Engineer: The starting design is a nanobody against an EF-hand domain-containing protein from eels (Anguilliformes). How does it sit?

Target: MSKLETAVSSLVELFKEYSGKEGKKGQLSSAELKEMLEKELSSPELKEKFNPEEVDTLLKDLDKGKDNLINFREFCRFVTLLARAYYKMEKEAKK

Starting nanobody: EVQLVESGGGLVQAGGSLRLSCVASGISSSLLLAAWYRQPPGNERDWVATIIFGMVKYADSVKGRFTVSRDNAKNTLYLQMNSLEPEDTATYYCWDLIREIWGQGTLVTVSS

Structure prediction before any mutation:
Amino acid sequence: MSKLETAVSSLVELFKEYSGKEGKKGQLSSAELKEMLEKELSSPELKEKFNPEEVDTLLKDLDKGKDNLINFREFCRFVTLLARAYYKMEKEAKK
Amino acid sequence: EVQLVESGGGLVQAGGSLRLSCVASGISSSLLLAAWYRQPPGNERDWVATIIFGMVKYADSVKGRFTVSRDNAKNTLYLQMNSLEPEDTATYYCWDLIREIWGQGTLVTVSS
């Protein structure tokens, strides 16, 4: 499987693994988002620095629908924003 | 309408310190995913630091001298600048990664 196909498959599987445990399928709740971030932010620095109490604040930034749920579209936007942040940091580190 | 608002800029002698603040005016913004940039006079906007869930990465030129912090209760992002040098002279901007908006900037001038 190509790097592109792996990236796309991982994104879809990540969302499916955490969404719908507490209610509506295809949506992430605040609790599910917290669980995902706690488990999937695995680098030692991120794990040390991450504060789960801030997830409610993050949800408000991401939730355009104002229903306290994140759909797949909003989740993909979030992951894309993270990827852009890391890309910029790597680019600046080479300077 | 709403913008990020930086404050705390000013004139300072080399070796001095300043603390910049960034808050969202009129909208809720967490600044959990955010960055500081600076634009020296006549130059392009340069990356200073990025914060991701409390983890901070710094440009080599400011590492050890600048510190980013965040106040969760106030949703305020800070840039503590120590050991300032004339080459730190720039307009400093805060950027919200999630909303993709810039602040208006605050000018820092470091005199020799």

Analyst: Every structure and binding effect here is computed, not measured. Numbering is sequential along each chain, rather than by an antibody scheme.

The binder lies across the target's helices and a neighboring loop. In CDR1, S30 hydrogen-bonds to target D61, while L32 and L33 meet target L58 and L82, respectively. In CDR2, F53 rests against target L41, F50, L58 and F78, and T50 and K57 touch target M89. In CDR3, R99 and E100 form salt bridges with target D61 and R84.

Engineer: Taking that as the parent, is the target predicted to be bound less tightly after L32->N/R99->Y?

Analyst: Yes, less tightly. Binder N32 hydrogen-bonds to target E54 and T57 but gives up the leucine's contact with target L58. Y99 still touches target D61, without the salt bridge. The new hydrogen bonds probably cannot repay the lost packing and charge pairing.

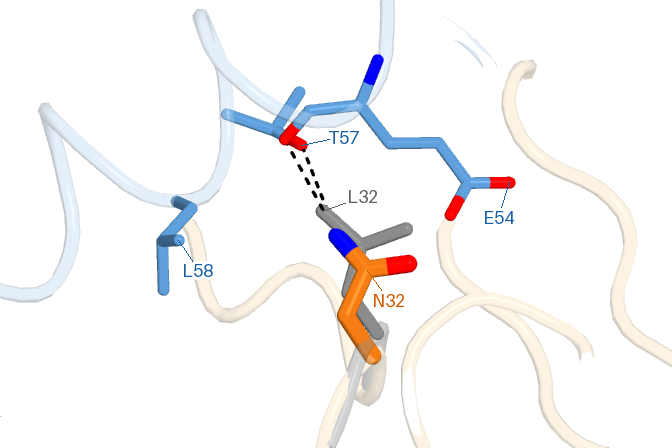
L32->N beside target E54, T57 and L58, with the old side chain gray, the new one orange and target residues blue. Only one of the repeated predictions is pictured each time, with dashes for its possible hydrogen bonds; some don't hold up in repeat predictions, and the text doesn't count them.

Engineer: Does S29->D/L32->F/L33->V improve the predicted affinity?

Analyst: No, it drops sharply, and no reliable pose emerges. Binder D29 would put a negative charge near target D61, while the other mutations reshape side chains that meet target L58, F78 and L82. Any could be responsible.

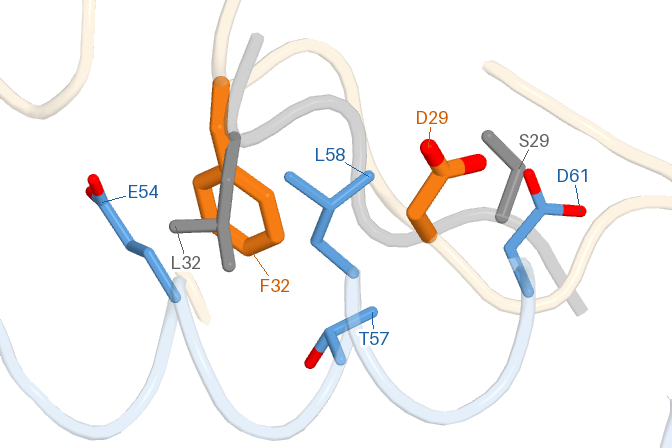
L32->F and S29->D with target E54, T57, L58 and D61.

Engineer: Where does S28->I/F53->L land relative to the parent in the predictions?

Analyst: Above it, so both mutations carry forward in the new parent. Binder I28 only grazes target K60 and D61. L53 brushes the hydrophobic patch that the phenylalanine pressed against, and framework Y37 gains a hydrogen bond to target E92. The smaller side chain may let the binder settle differently, but neither mutation can be credited alone.

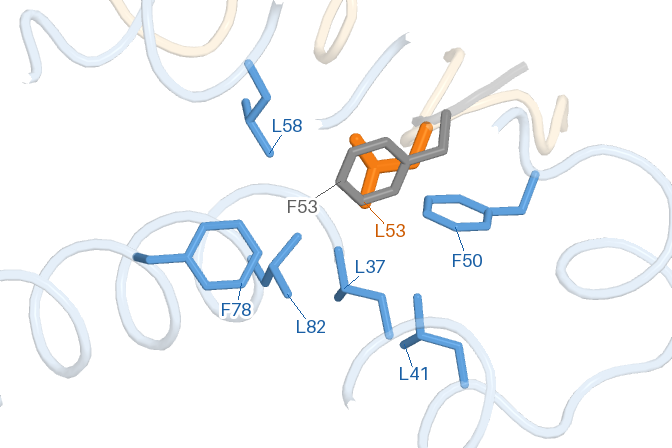
F53->L among target L37, L41, F50, L58, F78 and L82.

Engineer: Is L32->I/G54->I expected to improve binding, or is it a liability?

Analyst: It's a large liability. Binder I32 keeps the leucine's partners, and I54 reaches target L46 and K49, where glycine hardly made contact. However, binder I98 loses target L81. Glycine allows backbone shapes that other residues resist, so replacing it may strain CDR2.

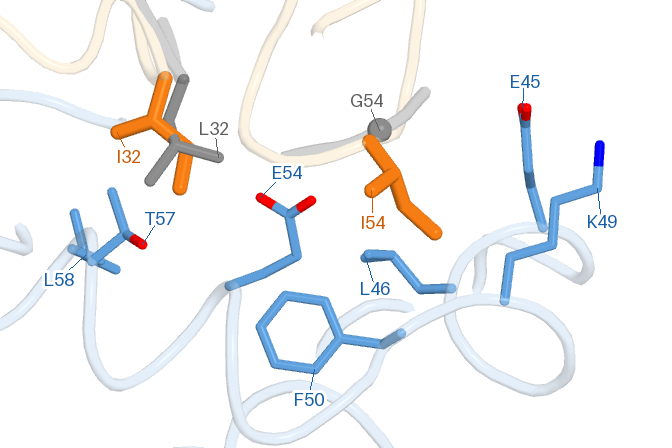
L32->I and G54->I with target L46, K49, E54, T57 and L58.

Engineer: Predicted gain, loss or no change from L33->N/G54->E?

Analyst: A heavy loss, with no dependable pose. The binder trades a leucine against target L81 for a polar amide, and puts an acid near target K49 but also near target E54. Poorer hydrophobic packing, repulsion and glycine's removal are all plausible causes.

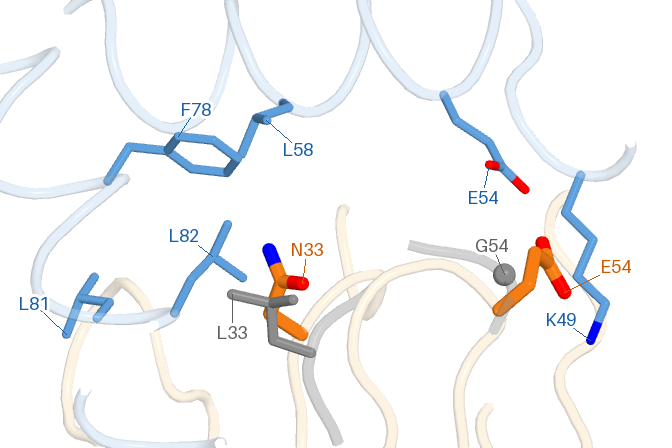
G54->E and L33->N with target K49, E54, L58, F78, L81 and L82.

Engineer: Is the modeled grip on the target weaker after I28->L/G54->S?

Analyst: Yes, much weaker. Binder L28 just skims target T57, and S54 adds contact with target K49. Meanwhile, binder S30 loses its backbone hydrogen bond to target D61, and N72 its bond to target T57. These small mutations seem to disturb how the binder sits.

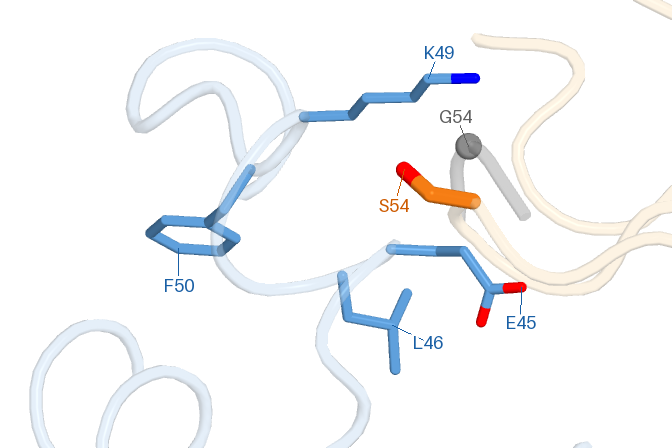
G54->S near target E45, L46, K49 and F50.

Engineer: Does computed affinity improve with S29->L/G54->A?

Analyst: No, it falls steeply, and the pose is uncertain. Binder L29 brings a nonpolar group to the edge of target D61. Alanine adds only a methyl near target K49, which fits a need for glycine, though the leucine could equally be at fault.

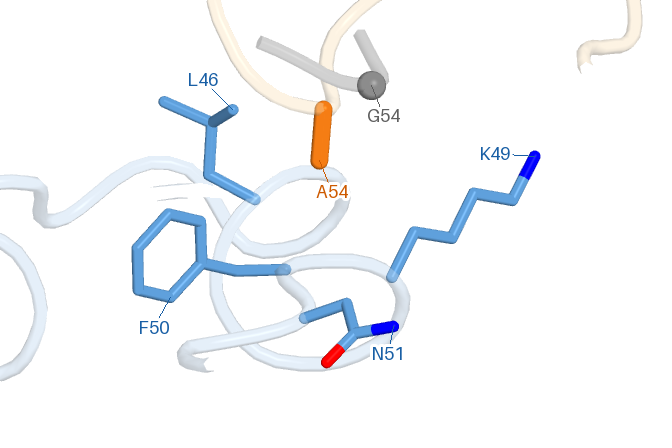
G54->A near target L46, K49, F50 and N51.

Engineer: Where is M55->F/V56->L/R99->I predicted to fall against the parent?

Analyst: Far below it. Binder F55 keeps the methionine's contacts with target E45, L46 and M89 but loses target Y86. Position 56 stays out of steady contact. I99 surrenders both the salt bridge and the hydrogen bond to target D61, making this another setback that involves removing R99.

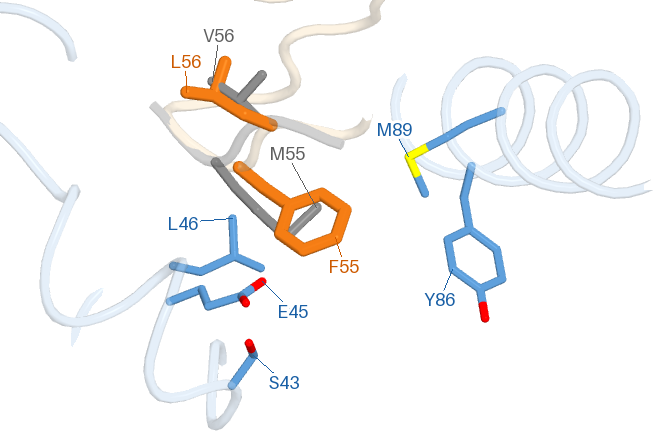
M55->F and V56->L with target E45, L46, Y86 and M89.

Engineer: Does L53->I/G54->R help modeled binding or hurt it?

Analyst: It hurts. Binder I53 settles against target F50, and R54 gains a salt bridge to target E54 and a hydrogen bond to the backbone of target K49. Those contacts look favorable and don't explain the decline.

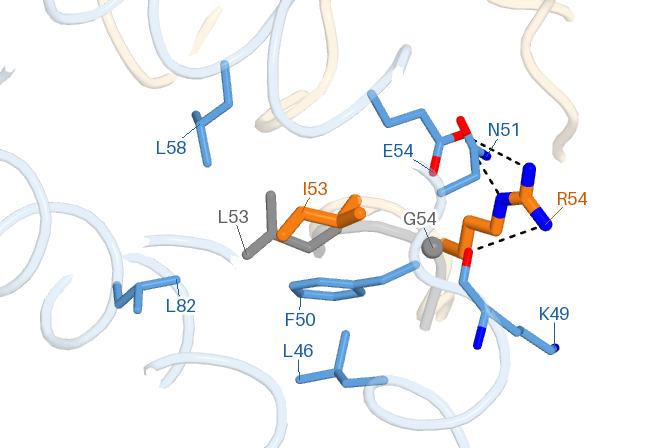
L53->I and G54->R with target K49, F50, E54 and L58.

Engineer: Is T50->V/G54->W a computed gain, a loss or no change?

Analyst: A loss. Binder V50 touches target M89 as threonine did, and W54 spreads over the target from L46 to V55. But binder Y37 loses its hydrogen bond to target E92, and binder D46 approaches that same acid. Variants with tryptophan or arginine at 54 suffer less than those with alanine or serine, so bulk alone is an unlikely explanation.

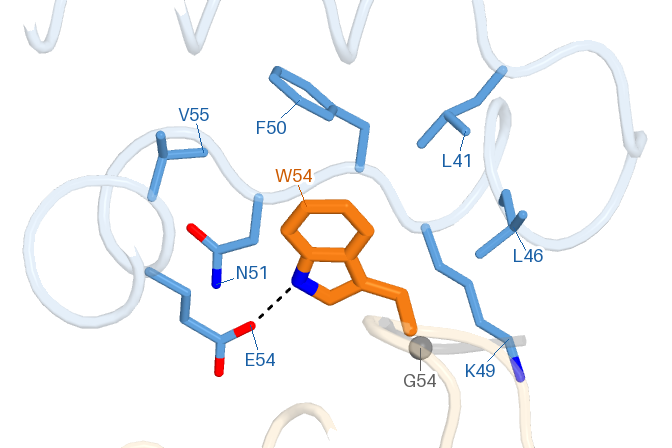
G54->W with target L46, K49, F50, N51, E54 and V55.

Engineer: Should we expect looser binding after L33->N/T50->L/L53->Q?

Analyst: Yes, far looser, with no convincing pose. Two binder leucines facing hydrophobic target residues, including L81 and L58, become amides, which are costly to bury without hydrogen-bond partners. That is a likely cause, though the larger L50 beside target M89 may contribute.

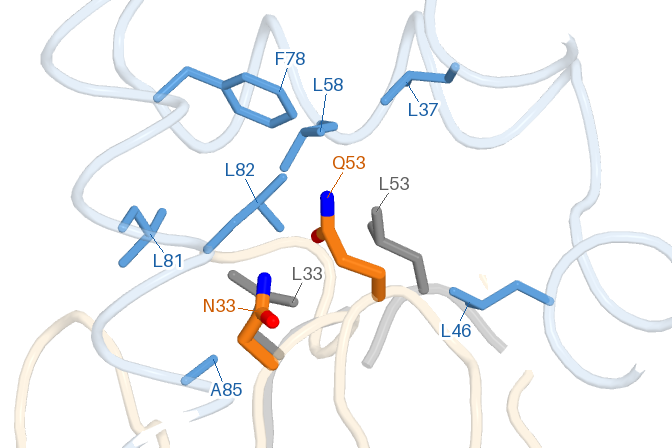
L53->Q and L33->N, laid onto the parent's pose, with target L46, L58, F78, L81 and L82.

Engineer: Does S30->R/K57->I/E100->N raise the predicted affinity?

Analyst: No, it plunges, and the complex cannot be placed reliably. The binder loses the serine that bonds to target D61, the lysine against target M89 and the acid paired with target R84. Arginine might suit D61 by charge, but nothing shows that it fits.

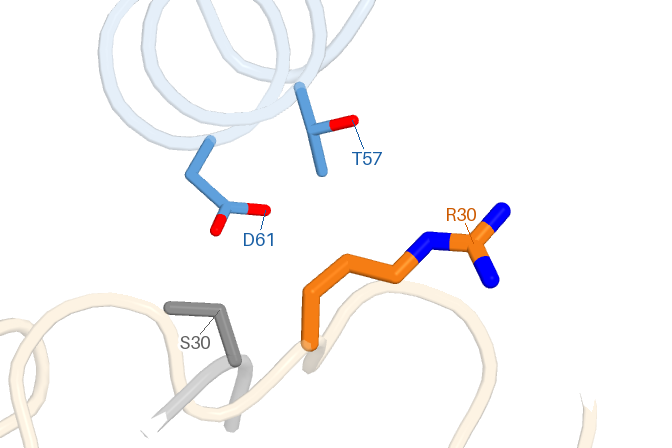
S30->R beside target T57 and D61.

Engineer: Where do the predictions put L32->P/T50->I relative to the parent?

Analyst: Below it. Binder P32 keeps target T57 and L58 but loses target E54, while I50 adds target K88 to its contact with M89. Binder S30 lets go of target D61, and S29 bonds there instead. Proline's constrained backbone may be rearranging CDR1.

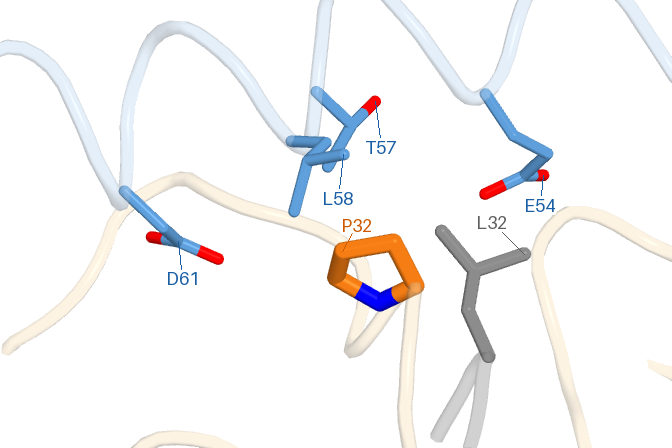
L32->P with target E54, T57, L58 and D61.

Engineer: Is L33->I/K57->R a predicted improvement or a liability?

Analyst: Neither; it's about neutral, and the parent stays. Binder I33 meets target L81 just as leucine does. R57 keeps target M89 and adds a salt bridge to target E45 with no evident net benefit, perhaps because water competes for those charges.

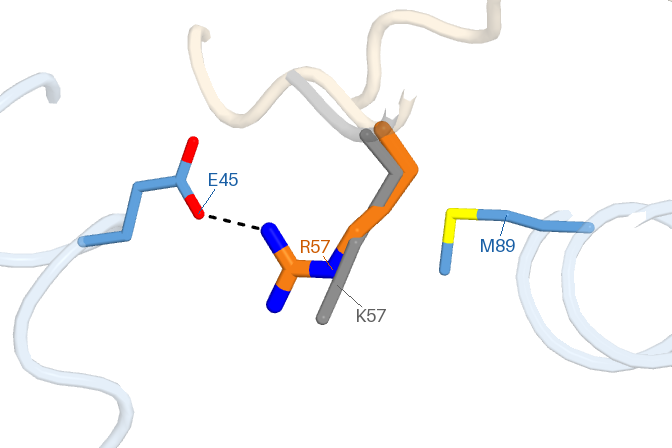
K57->R with target E45 and M89.

Engineer: Gain, loss or no change in the model from S29->T/L53->F/I98->T?

Analyst: Essentially no change, so the parent is kept. Binder T29 still only grazes target D61. The restored F53 lies against target F50, L58, F78 and L82, while T98 gives up the isoleucine's packing with target L62 and L81. These effects may cancel, so leucine isn't clearly superior at 53.

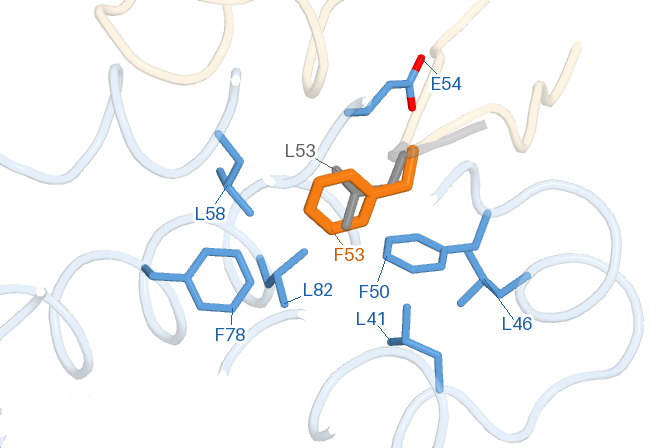
L53->F among target L41, L46, F50, L58, F78 and L82.

Engineer: Is the target computed to be held less tightly after L33->I/L53->H/L97->I?

Analyst: Yes, much less, and no trustworthy pose appears. Binder I33 is tolerated alongside R57, so suspicion falls on the others. H53 brings a polar ring to the hydrophobic patch, and I97 adds branching next to a backbone that bonds to target R84.

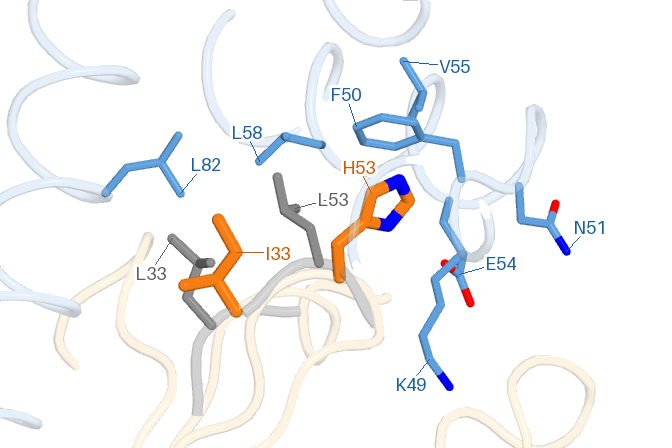
L53->H and L33->I with target K49, F50, E54, L58 and L82.

Engineer: Does modeled affinity improve with S30->G/L32->V/K57->R?

Analyst: Yes, it improves, and all three mutations enter the new parent. Binder G30 drops the serine's bonds to target D61, but S29 takes over there and also touches target L58. V32 keeps the leucine's partners. R57 retains target M89, touches target E45 and forms a salt bridge with target E90. Since R57 with I33 is neutral, the CDR1 changes probably matter, alone or together with it.

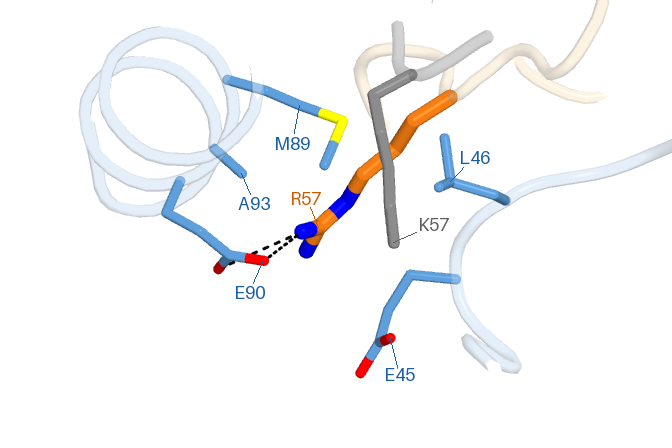
K57->R with target E45, L46, M89, E90 and A93.

Engineer: Where is L53->F/M55->R/V56->I expected to land against this parent?

Analyst: Far below it, without a credible pose. In the parent, binder L53 and V56 make backbone hydrogen bonds to target N51 and K47, and M55 nestles among target L41, L46, K49 and F50. Putting arginine's charge there is the likeliest problem, though the other mutations could upset the backbone pairing.

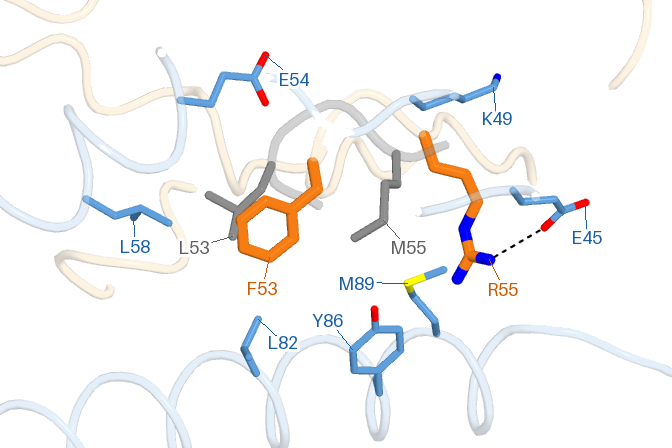
L53->F and M55->R with target E45, K49, E54, L58, L82, Y86 and M89.

Engineer: Which design is best overall?

Analyst: The current parent, carrying S28->I/S30->G/L32->V/F53->L/K57->R. It is predicted to bind far better than the start, and its modeled interface is confident.

Final nanobody: EVQLVESGGGLVQAGGSLRLSCVASGIISGLVLAAWYRQPPGNERDWVATIILGMVRYADSVKGRFTVSRDNAKNTLYLQMNSLEPEDTATYYCWDLIREIWGQGTLVTVSS

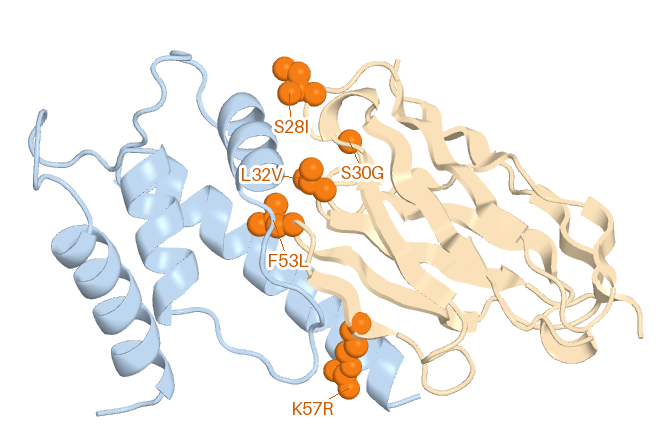
The whole final complex, with the target pale blue, the binder pale orange and side chains that differ from the start as orange spheres.

Engineer: So what does this target want from a binder?

Analyst: The predictions favor a hydrophobic center with charged and polar partners around it, although every round combines mutations, so individual preferences are inferences.

The center takes a compact aliphatic residue at binder position 32 against target L58, leucine or isoleucine at 33 against target L81, and leucine or, in some combinations, phenylalanine at 53 against target L58 and F78. Binder I52 and T50 cover target M89, and flexible M55 suits target L41, L46 and F50. Glycine is favored at binder 54, within a stretch of CDR2 whose backbone bonds to target K47, N51 and E54.

Around that, binder S29 and R99 hold target D61, R57 pairs with target E90, and E100 with target R84. The framework contributes too, with Y37 bonding to target E92 and R70 pairing with target E54.

The predictions argue against polar residues at binder 33 or 53, charge at 55, proline at 32, removing the salt bridges of R99 or E100, and replacing G54, even when the replacement makes more contacts.